# Reading the interface of a minibinder for a SIMPL domain protein

The binder covers a surface where a helix lies beside an exposed strand in a SIMPL domain-containing protein from Modestobacter. The helix offers hydrophobic side chains flanked by polar ones, and the strand offers backbone hydrogen bonds.

Target sequence: MTESPRVVVRGEAVAEVLPDAADLVVTIEVRDRRRDRALATLAGRQQELTALLDAHPEGLGSVATDAVSVFDEAPDGARGGSVVTATTRVQVDDVAAAGRLAVAVAGLADTSLHGPHWRVSRGHPVHDQVRADAVADALARARGYAAALGAGLTGLVELRDAGTGGGGRLAKASLAMPAPQLELQPGPVEVHGSVEMTFTMSPPDQEVYAR

Starting minibinder, 94 residues: SSEKYYAVVFLFEKSEGPYETAPAVEFPDVSLDAEELVFEHEGRKVTVKLDLDEEEVEREIEEEGSAVYKGDAEVEGEDDPDAYEFYVIFSKKR

Folding the sequences together gives this model.
């Protein structure tokens, strides 16, 4: 019944940081007239990739290889071949290590690299910074609203974490433009955070209504 | 032989259309005298039976870098022997 007035605000913050991690997508593609030879070659290329990853352990995170895809090129009885493809997704939590690994992977036969896809790691301290700044922004907004009504904030009712986002390239590059083939030094990216906060405030100054 | 090899099993399930997909199951430490390779696929136990000519396989690995074996397998709960096709690729470790 006698509820204090409430102020509900969304605090927002953004920070610009250099990425500290990357994702690599490595595709091995082999074509052979015989499926069994294509698969044997693919297995050899995959083992070369695995050995290369073992030789570059710095910052290496998860490594996951998708099921092999096989496509037969001439289904209508014409003499054709098989195209076999394996995709390996590699996470690397060190920028310099990701660059070195990307160069090494690019040198493998029958192998193509997509990436590095630069990102900001989940454990990066910028996330805490952005959260703190979003809270400060929310508080400033709420205080400003209360002050405009001749009131002050009296308490916190609720803080709702909306999380932080970003960590990759956020620029709206034209999707029609080709991306660089190999980006070894990342540029800055934006990490966004937001929070919803509900405050109580003192009763508004009745003089603000008397006009 | 007591020497150890790398093996990968490709398991193909019959599918419609020109694309097939095959999980690749790695066995990084396999002896060529092994009688079987066992793994799980989609909740089912798969047993690939091996009957290798060890000397021939070793020669092929040395000369070609790998050896291909296409053998019999048992898939838990599958009565159709032609539902799956198996390829096992042997190579030197690393």
């Amino acid at each position: 019944m006698t509820e204090s007035p409430r102020v509900v605000v969304r605090g927002e913050a953004v920070a610009e940081v250099l990425p500290d991690a990357a994702d690599l997508v490595v595709t091995i593609e082999v074509r052979d007239r015989r499926r069994d030879r294509a698969l044997a070659t693919l297995a050899g290329r995959q083992q070369e990739l695995t050995a290369l990853l073992d030789a570059h352990p710095e910052g290496l995170g998860s490594v996951a290889t998708d099921a092999v895809s096989v496509f037969d090129e001439a289904p209508d009885g014409a003499r054709g071949g098989s195209v076999v493809t394996a995709t390996t997704r590699v996470q690397v939590d060190d920028v310099a290590a990701a660059g070195r690994l990307a160069v090494a992977v690019a040198g493998l036969a029958d192998t193509s690299l997509h990436g590095p896809h630069w990102r900001v790691s989940r454990g990066h301290p910028v996330h805490d910074q952005v959260r703190a700044d979003a809270v400060a922004d929310a508080l400033a907004r709420a205080r400003g609203y209360a002050a405009a009504l001749g009131a002050g904030l009296t308490g916190l009712v609720e803080l709702r974490d909306a999380g932080t986002g970003g960590g990759g390239r956020l620029a709206k590059a034209s999707l029609a433009m080709p991306a660089p083939q190999l980006e070894l030094q990342p540029g800055p990216v934006e990490v966004h955070g937001s929070v919803e906060m509900t405050f109580t405030m003192s009763p508004p100054d009745q003089e603000v209504y008397a006009r | 032989s007591s020497e150890k090899y790398y093996a990968v099993v490709f398991l193909f399930e019959k599918s419609e259309g020109p694309y097939e997909t095959a999980p690749a199951v790695e066995f990084p430490d396999v002896s060529l005298d092994a009688e079987e390779l066992v793994f799980e696929h989609e909740g089912r136990k798969v047993t690939v039976k091996l009957d290798l000519d060890e000397e021939e396989v070793e020669r092929e690995i040395e000369e070609e870098g790998s050896a291909v074996y296409k053998g019999d397998a048992e898939v838990e709960g599958e009565d159709d022997p032609d539902a799956y096709e198996f390829y096992v690729i042997f190579s030197k470790k690393r």

On the target, the site runs from Arg35 to Thr50 along the helix and from Val68 to Asp72 along the strand. Every structure, gain, loss and tie described here is a computational estimate rather than a measurement. Edits always refer to the binder, and each mutant is made from and compared with the incumbent, the best design so far.

## 1. Ala22Pro

Q: Imagine changing the starting design only by Ala22Pro. How would its affinity compare?

A: Predicted affinity is far lower. Ala22, in the binder's second strand, makes a backbone hydrogen bond with target Val68. Proline lacks an amide hydrogen and fits strands poorly, so it probably disrupts this pairing. The mutant has no reliable bound structure.

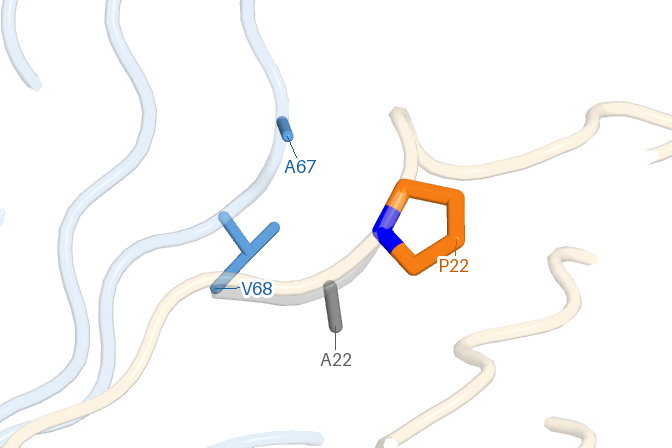
Ala22Pro beside target Ala67 and Val68, with the old side chain gray, the new one orange and target residues blue. Only one of the repeated predictions is pictured each time, with dashes for its possible hydrogen bonds; only those that persist from model to model count as bonds in the text.

## 2. Pro18Met/Ser66Ile/Val68His

Q: Does Pro18Met/Ser66Ile/Val68His improve binding?

A: No, a large regression is predicted. In the incumbent, loop residue Pro18 rests against target Phe71, binder Ser66 grazes target Ala40, and the binder's own Val68 meets target Asp36. The mutant cannot be placed confidently, and no single edit can be blamed.

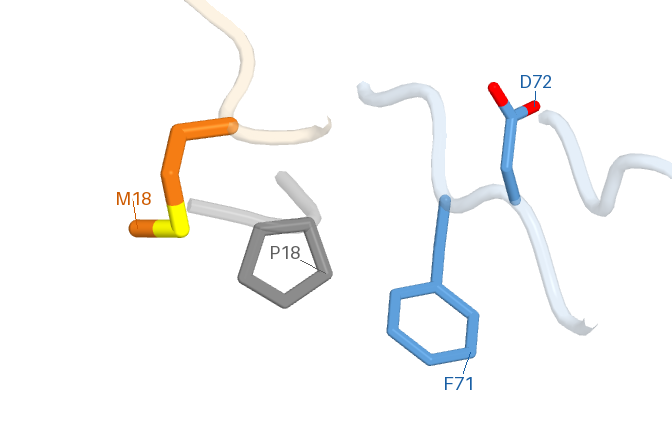
Pro18Met near target Phe71 and Asp72.

## 3. Tyr6Ala/Pro18Gly/Ile89Val

Q: Is Tyr6Ala/Pro18Gly/Ile89Val an improvement or a regression?

A: A large predicted improvement, and this mutant becomes the incumbent. Each side chain shrinks: Ala6 in the first strand hardly reaches target Gln47, Gly18 leaves target Phe71, and Val89 in the seventh strand keeps target Ala40 and Ala43 but releases Leu39.

Binder Val8, Phe12 and Tyr19 gain contact with target Gln47, Val68 and Val70, respectively, although Tyr19 leaves target Phe71 and binder Glu20 loses its bonds to target Arg35 and Val70. Less bulk may let the sheet settle differently, but the credit belongs to the edits together.

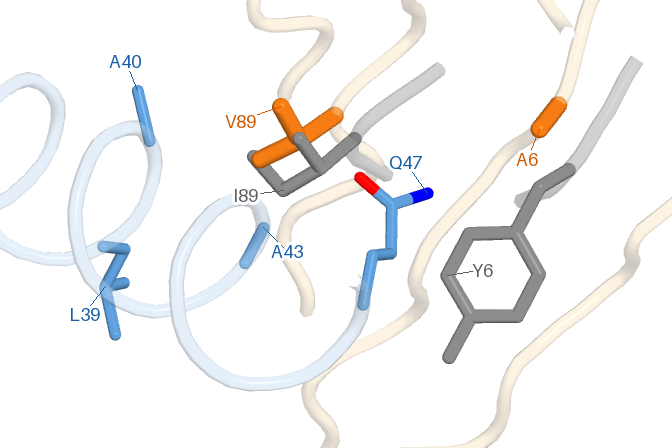
Ile89Val and Tyr6Ala with target Leu39, Ala40, Ala43 and Gln47.

## 4. Glu20Gln/Pro23Gln/Val89Phe

Q: Suppose we introduce Glu20Gln/Pro23Gln/Val89Phe. What happens to binding?

A: Predicted binding decreases. Binder Gln20 hydrogen-bonds to target Arg35 and Val70, but loop position 23 lets go of target Thr65, Asp66 and Ala67. The bulky Phe89 reaches target Asp36 and Leu39 while leaving Ala43. The new contacts apparently fail to repay the losses.

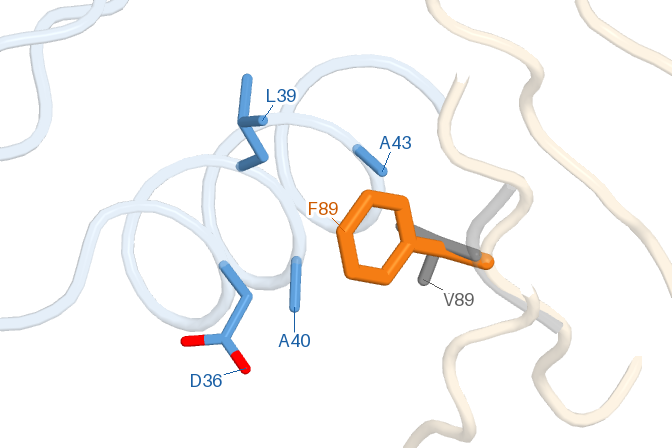
Val89Phe with target Asp36, Leu39, Ala40 and Ala43.

## 5. Gly18Pro

Q: Is binding enhanced by Gly18Pro?

A: No, it is predicted to diminish. Restoring proline recovers the contact with target Phe71, but binder Phe12 loses target Val68. Glycine's freedom in this loop may be worth more than proline's packing.

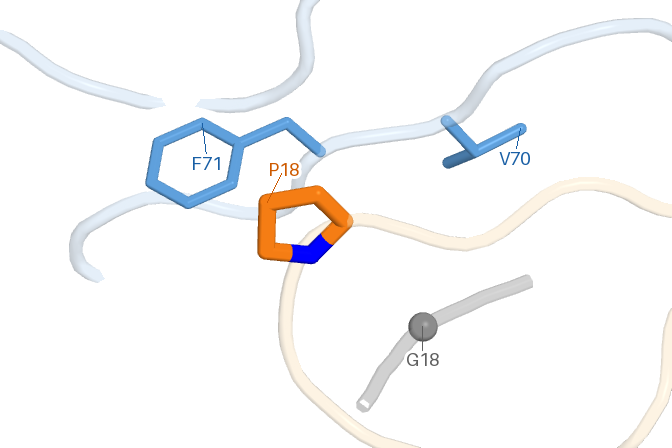
Gly18Pro beside target Val70 and Phe71.

## 6. Tyr87Phe

Q: Picture the incumbent with only Tyr87Phe changed. How would its affinity compare?

A: Computed affinity is lower. Either ring, projecting from the seventh strand, lies against target Arg35, Asp36 and Leu39, though binder Val68 now loses target Asp36. Tyrosine's hydroxyl plausibly suits this charged end of the site.

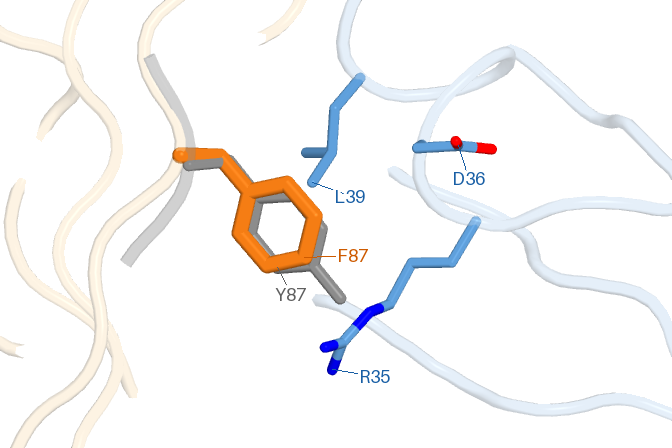
Tyr87Phe with target Arg35, Asp36 and Leu39.

## 7. Tyr19Leu/Ala22Met/Ser91His

Q: Does Tyr19Leu/Ala22Met/Ser91His represent an improvement?

A: No, modelled binding is far worse. Binder Tyr19 lies against target Arg35 and Val70, whereas leucine only brushes Arg35. Met22 preserves the backbone bond to target Val68, and His91 makes fuller contact with target Gln47. These modest changes do not explain so large a drop.

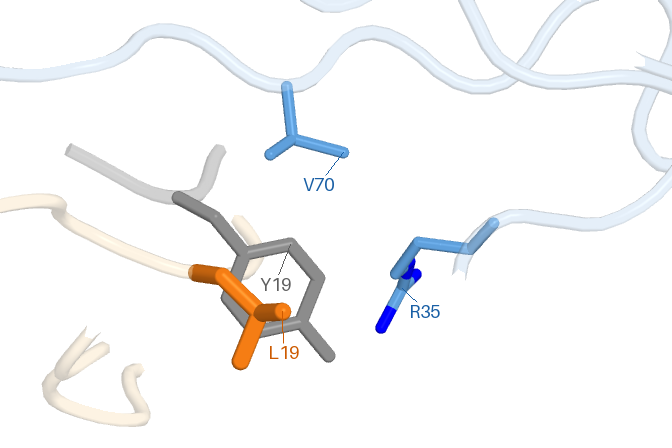
Tyr19Leu near target Arg35 and Val70.

## 8. Ser91Gly

Q: For binding, is Ser91Gly a step forward or back?

A: A long step back, by prediction. Ser91, in the seventh strand, only skims target Gln47. With glycine that contact disappears, and binder Phe12, Tyr19 and Val68 lose target Val68, Val70 and Asp36, respectively. Such scattered losses suggest that glycine loosens the sheet.

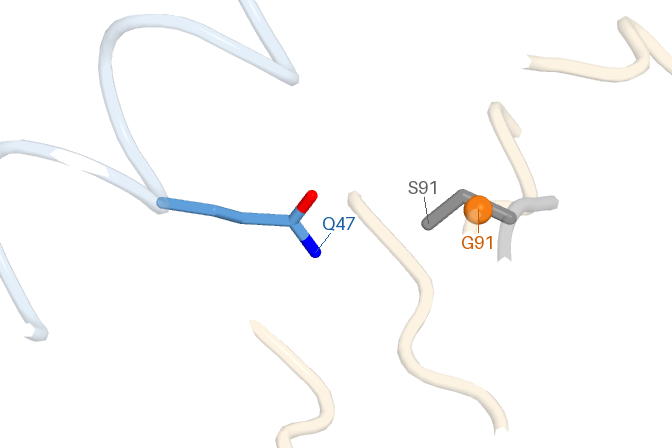
Ser91Gly beside target Gln47.

## 9. Phe10Met/Thr21Ile/Glu26Asn

Q: What happens to binding if we introduce Phe10Met/Thr21Ile/Glu26Asn?

A: It is predicted to fall steeply. Phe10, in the binder's first strand, sits among target Leu39, Leu42, Ala43 and Val68, bridging helix and strand. Binder Thr21 lightly touches target Ala67 and Val68, and Glu26 hydrogen-bonds to target Thr50. Losing the ring is a plausible cause, but the edits are combined and the mutant's placement is uncertain.

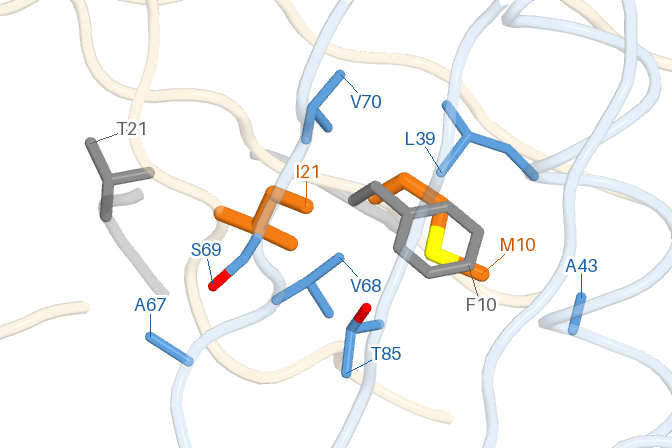
Phe10Met and Thr21Ile with target residues including Leu39, Ala43, Ala67 and Val68.

## 10. Ala6Asn/Phe10Trp/Glu20Ser

Q: Does Ala6Asn/Phe10Trp/Glu20Ser enhance binding?

A: No, expected binding is greatly diminished, and no dependable complex emerges. Binder Ala6 and Glu20 have little or no steady contact in the incumbent, so suspicion falls on position 10. Tryptophan may not fit the space phenylalanine fills, though this mutant cannot establish that.

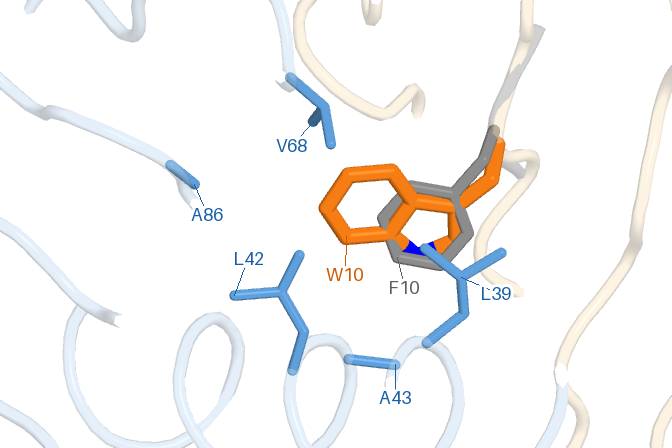
Phe10Trp among target Leu39, Leu42, Ala43 and Val68.

## 11. Ala6Glu/Pro23Ile/Ser66Trp

Q: Imagine a version carrying Ala6Glu/Pro23Ile/Ser66Trp. Where would its affinity stand?

A: Below the incumbent's, as computed. Glu6 meets target Gln47 and Trp66 covers target Arg37 and Ala40, but Ile23 gives up proline's hold on target Thr65 through Ala67. Target Arg35 also switches its salt bridge from binder Glu85 to Glu20. Both mutants replacing Pro23 fare worse, which hints at its value without isolating it.

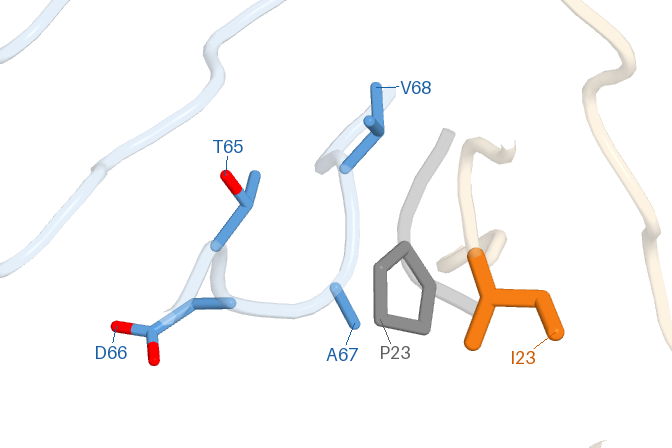
Pro23Ile alongside target Thr65, Asp66, Ala67 and Val68.

## 12. Ala24Ser

Q: Is Ala24Ser an improvement in binding?

A: No, it is a large predicted regression. Ala24, in the third strand, just reaches target Val68, while serine makes no lasting contact. Binder Val8 and Phe12 lose target Gln47 and Val68, respectively, as binder Gly18 and Tyr19 find new partners along the target strand. A hydroxyl is probably unwelcome at this hydrophobic spot.

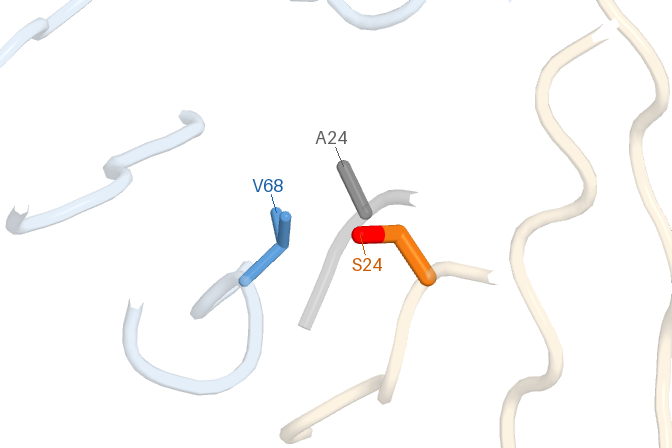
Ala24Ser beside target Val68.

## 13. Tyr19Gln

Q: Is Tyr19Gln an improvement or a regression over the incumbent?

A: Neither; it is predicted to perform on par, and the incumbent stays. Glutamine at this second-strand position keeps the contact with target Val70 and drops that with Arg35. The aromatic ring appears dispensable here.

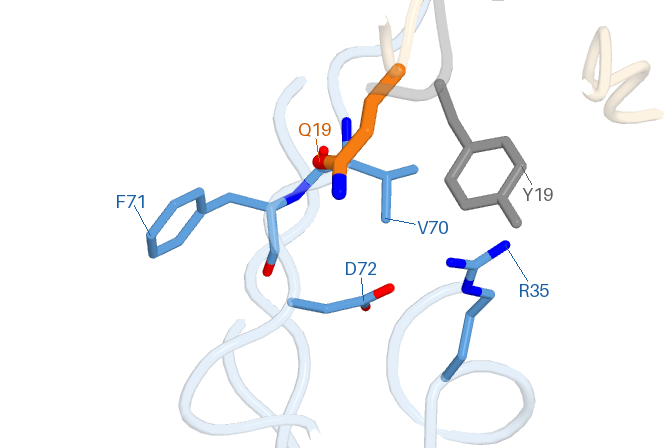
Tyr19Gln with target Arg35, Val70, Phe71 and Asp72.

## 14. Val8Asn

Q: Say we introduce Val8Asn. What becomes of binding?

A: Computed binding drops sharply, with no trustworthy bound arrangement. Val8, in the first strand, nestles against target Ala43 and Gln47. Asparagine is similar in size but polar and less suited to strands, so it may harm both the packing and the sheet.

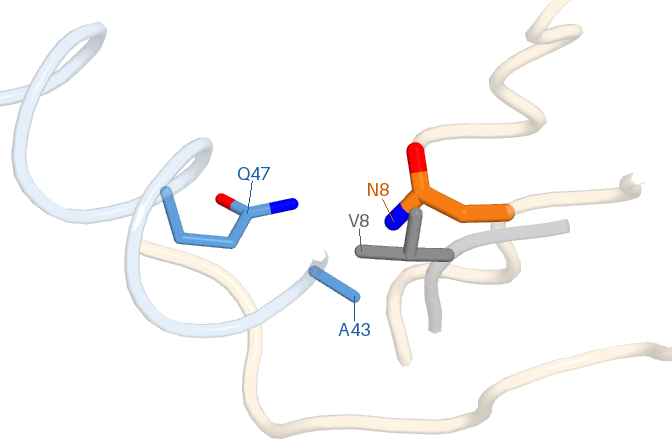
Val8Asn near target Ala43 and Gln47.

## 15. Ala24Leu

Q: Is binding enhanced by Ala24Leu?

A: Yes, predicted binding is enhanced, and this mutant becomes the incumbent. Where alanine scarcely reached target Val68, leucine spans target Val68 and Gln46. Binder Glu20 regains its salt bridge to target Arg35 and Tyr19 hydrogen-bonds to target Ser69, while some packing is lost, including binder Phe12 against target Val68. Taken with the serine result, this suggests a gap that favors a larger hydrophobic side chain.

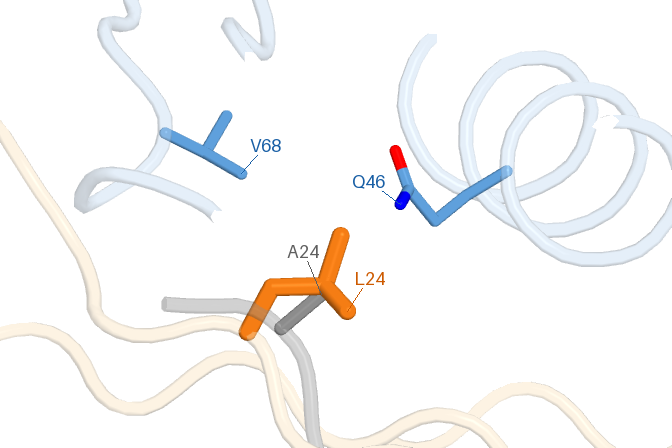
Ala24Leu with target Gln46 and Val68.

## 16. Ser91Ala

Q: Consider a binder differing from the incumbent only by Ser91Ala. How would its affinity compare?

A: Predicted affinity is roughly unchanged, and serine stays. In this incumbent, Ser91 hydrogen-bonds to target Gln47, which alanine merely grazes. The bond seems to add little, supporting the idea that glycine's earlier cost came from backbone flexibility.

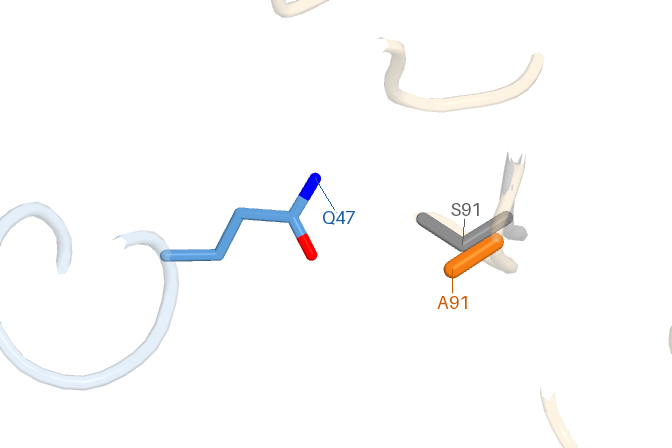
Ser91Ala beside target Gln47.

## 17. Glu26Ser

Q: Does Glu26Ser improve binding?

A: No, a regression is predicted. Glu26, in the third strand, both leans on target Thr50 and hydrogen-bonds to it. Serine does neither, presumably because it is too short.

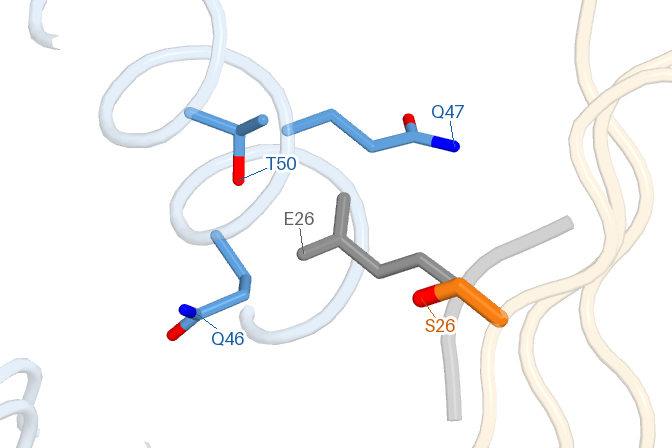
Glu26Ser near target Gln46, Gln47 and Thr50.

## 18. Phe10Lys/Gly18Ile/Glu20Lys

Q: In terms of binding, is Phe10Lys/Gly18Ile/Glu20Lys a gain or a loss?

A: A large predicted loss, with no convincing placement on the target. Lys10 would bury a charge in the hydrophobic patch. Ile18 could disturb glycine's backbone bond to target Asp72, and Lys20 would turn attraction to target Arg35 into repulsion. Any of these may contribute.

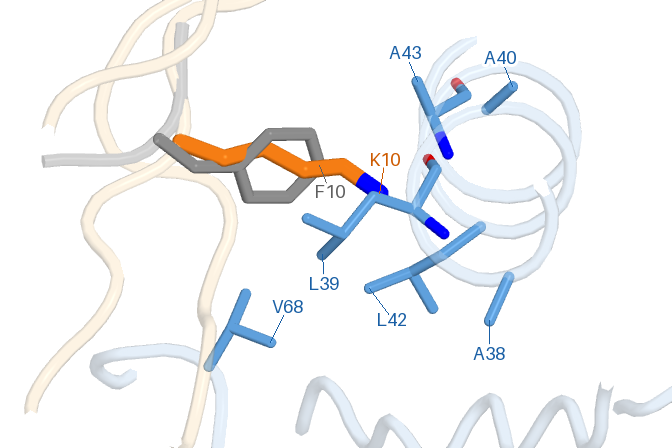
Phe10Lys among target Leu39, Leu42, Ala43 and Val68.

## What this target wants from a binder

The best design overall is mutant 15, which carries Tyr6Ala/Pro18Gly/Ala24Leu/Ile89Val. It is predicted to bind far better than the start, and its interface is modelled with confidence.

Final sequence: SSEKYAAVVFLFEKSEGGYETAPLVEFPDVSLDAEELVFEHEGRKVTVKLDLDEEEVEREIEEEGSAVYKGDAEVEGEDDPDAYEFYVVFSKKR

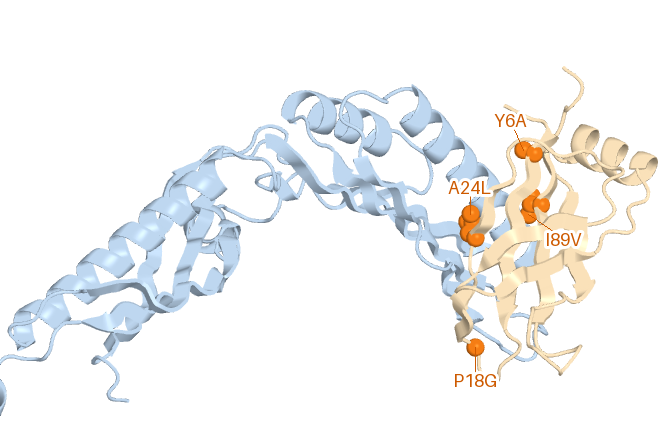
The whole final complex, with the target pale blue, the binder pale orange and side chains that differ from the start as orange spheres.

The predictions favor a hydrophobic center fitted between the target's helix and strand. Binder Phe10 covers target Leu39, Leu42, Ala43 and Val68, surrounded by binder Val8, Phe12, Leu24 and Val89. Single edits support valine at 8 and leucine at 24, whereas the case for Phe10 and Val89 rests on contacts and combined edits.

Along the target strand, the models favor backbone pairing from binder Gly18, Glu20 and Ala22 to target Asp72, Val70 and Val68, respectively. At the rim they favor polar groups with reach: binder Tyr87 and Glu20 near target Arg35, and binder Glu26 at target Thr50. Glutamine at binder position 19 and alanine at 91 are tolerated.

The predictions argue against proline at 18 or 22, glycine at 91, small polar side chains at 8 or 24, shortening Glu26 and removing the hydroxyl of Tyr87. Every mutant that replaces Phe10 also fares far worse. Added bulk is favored where it appears to fill a gap, as at position 24, but a new contact alone does not ensure better predicted binding.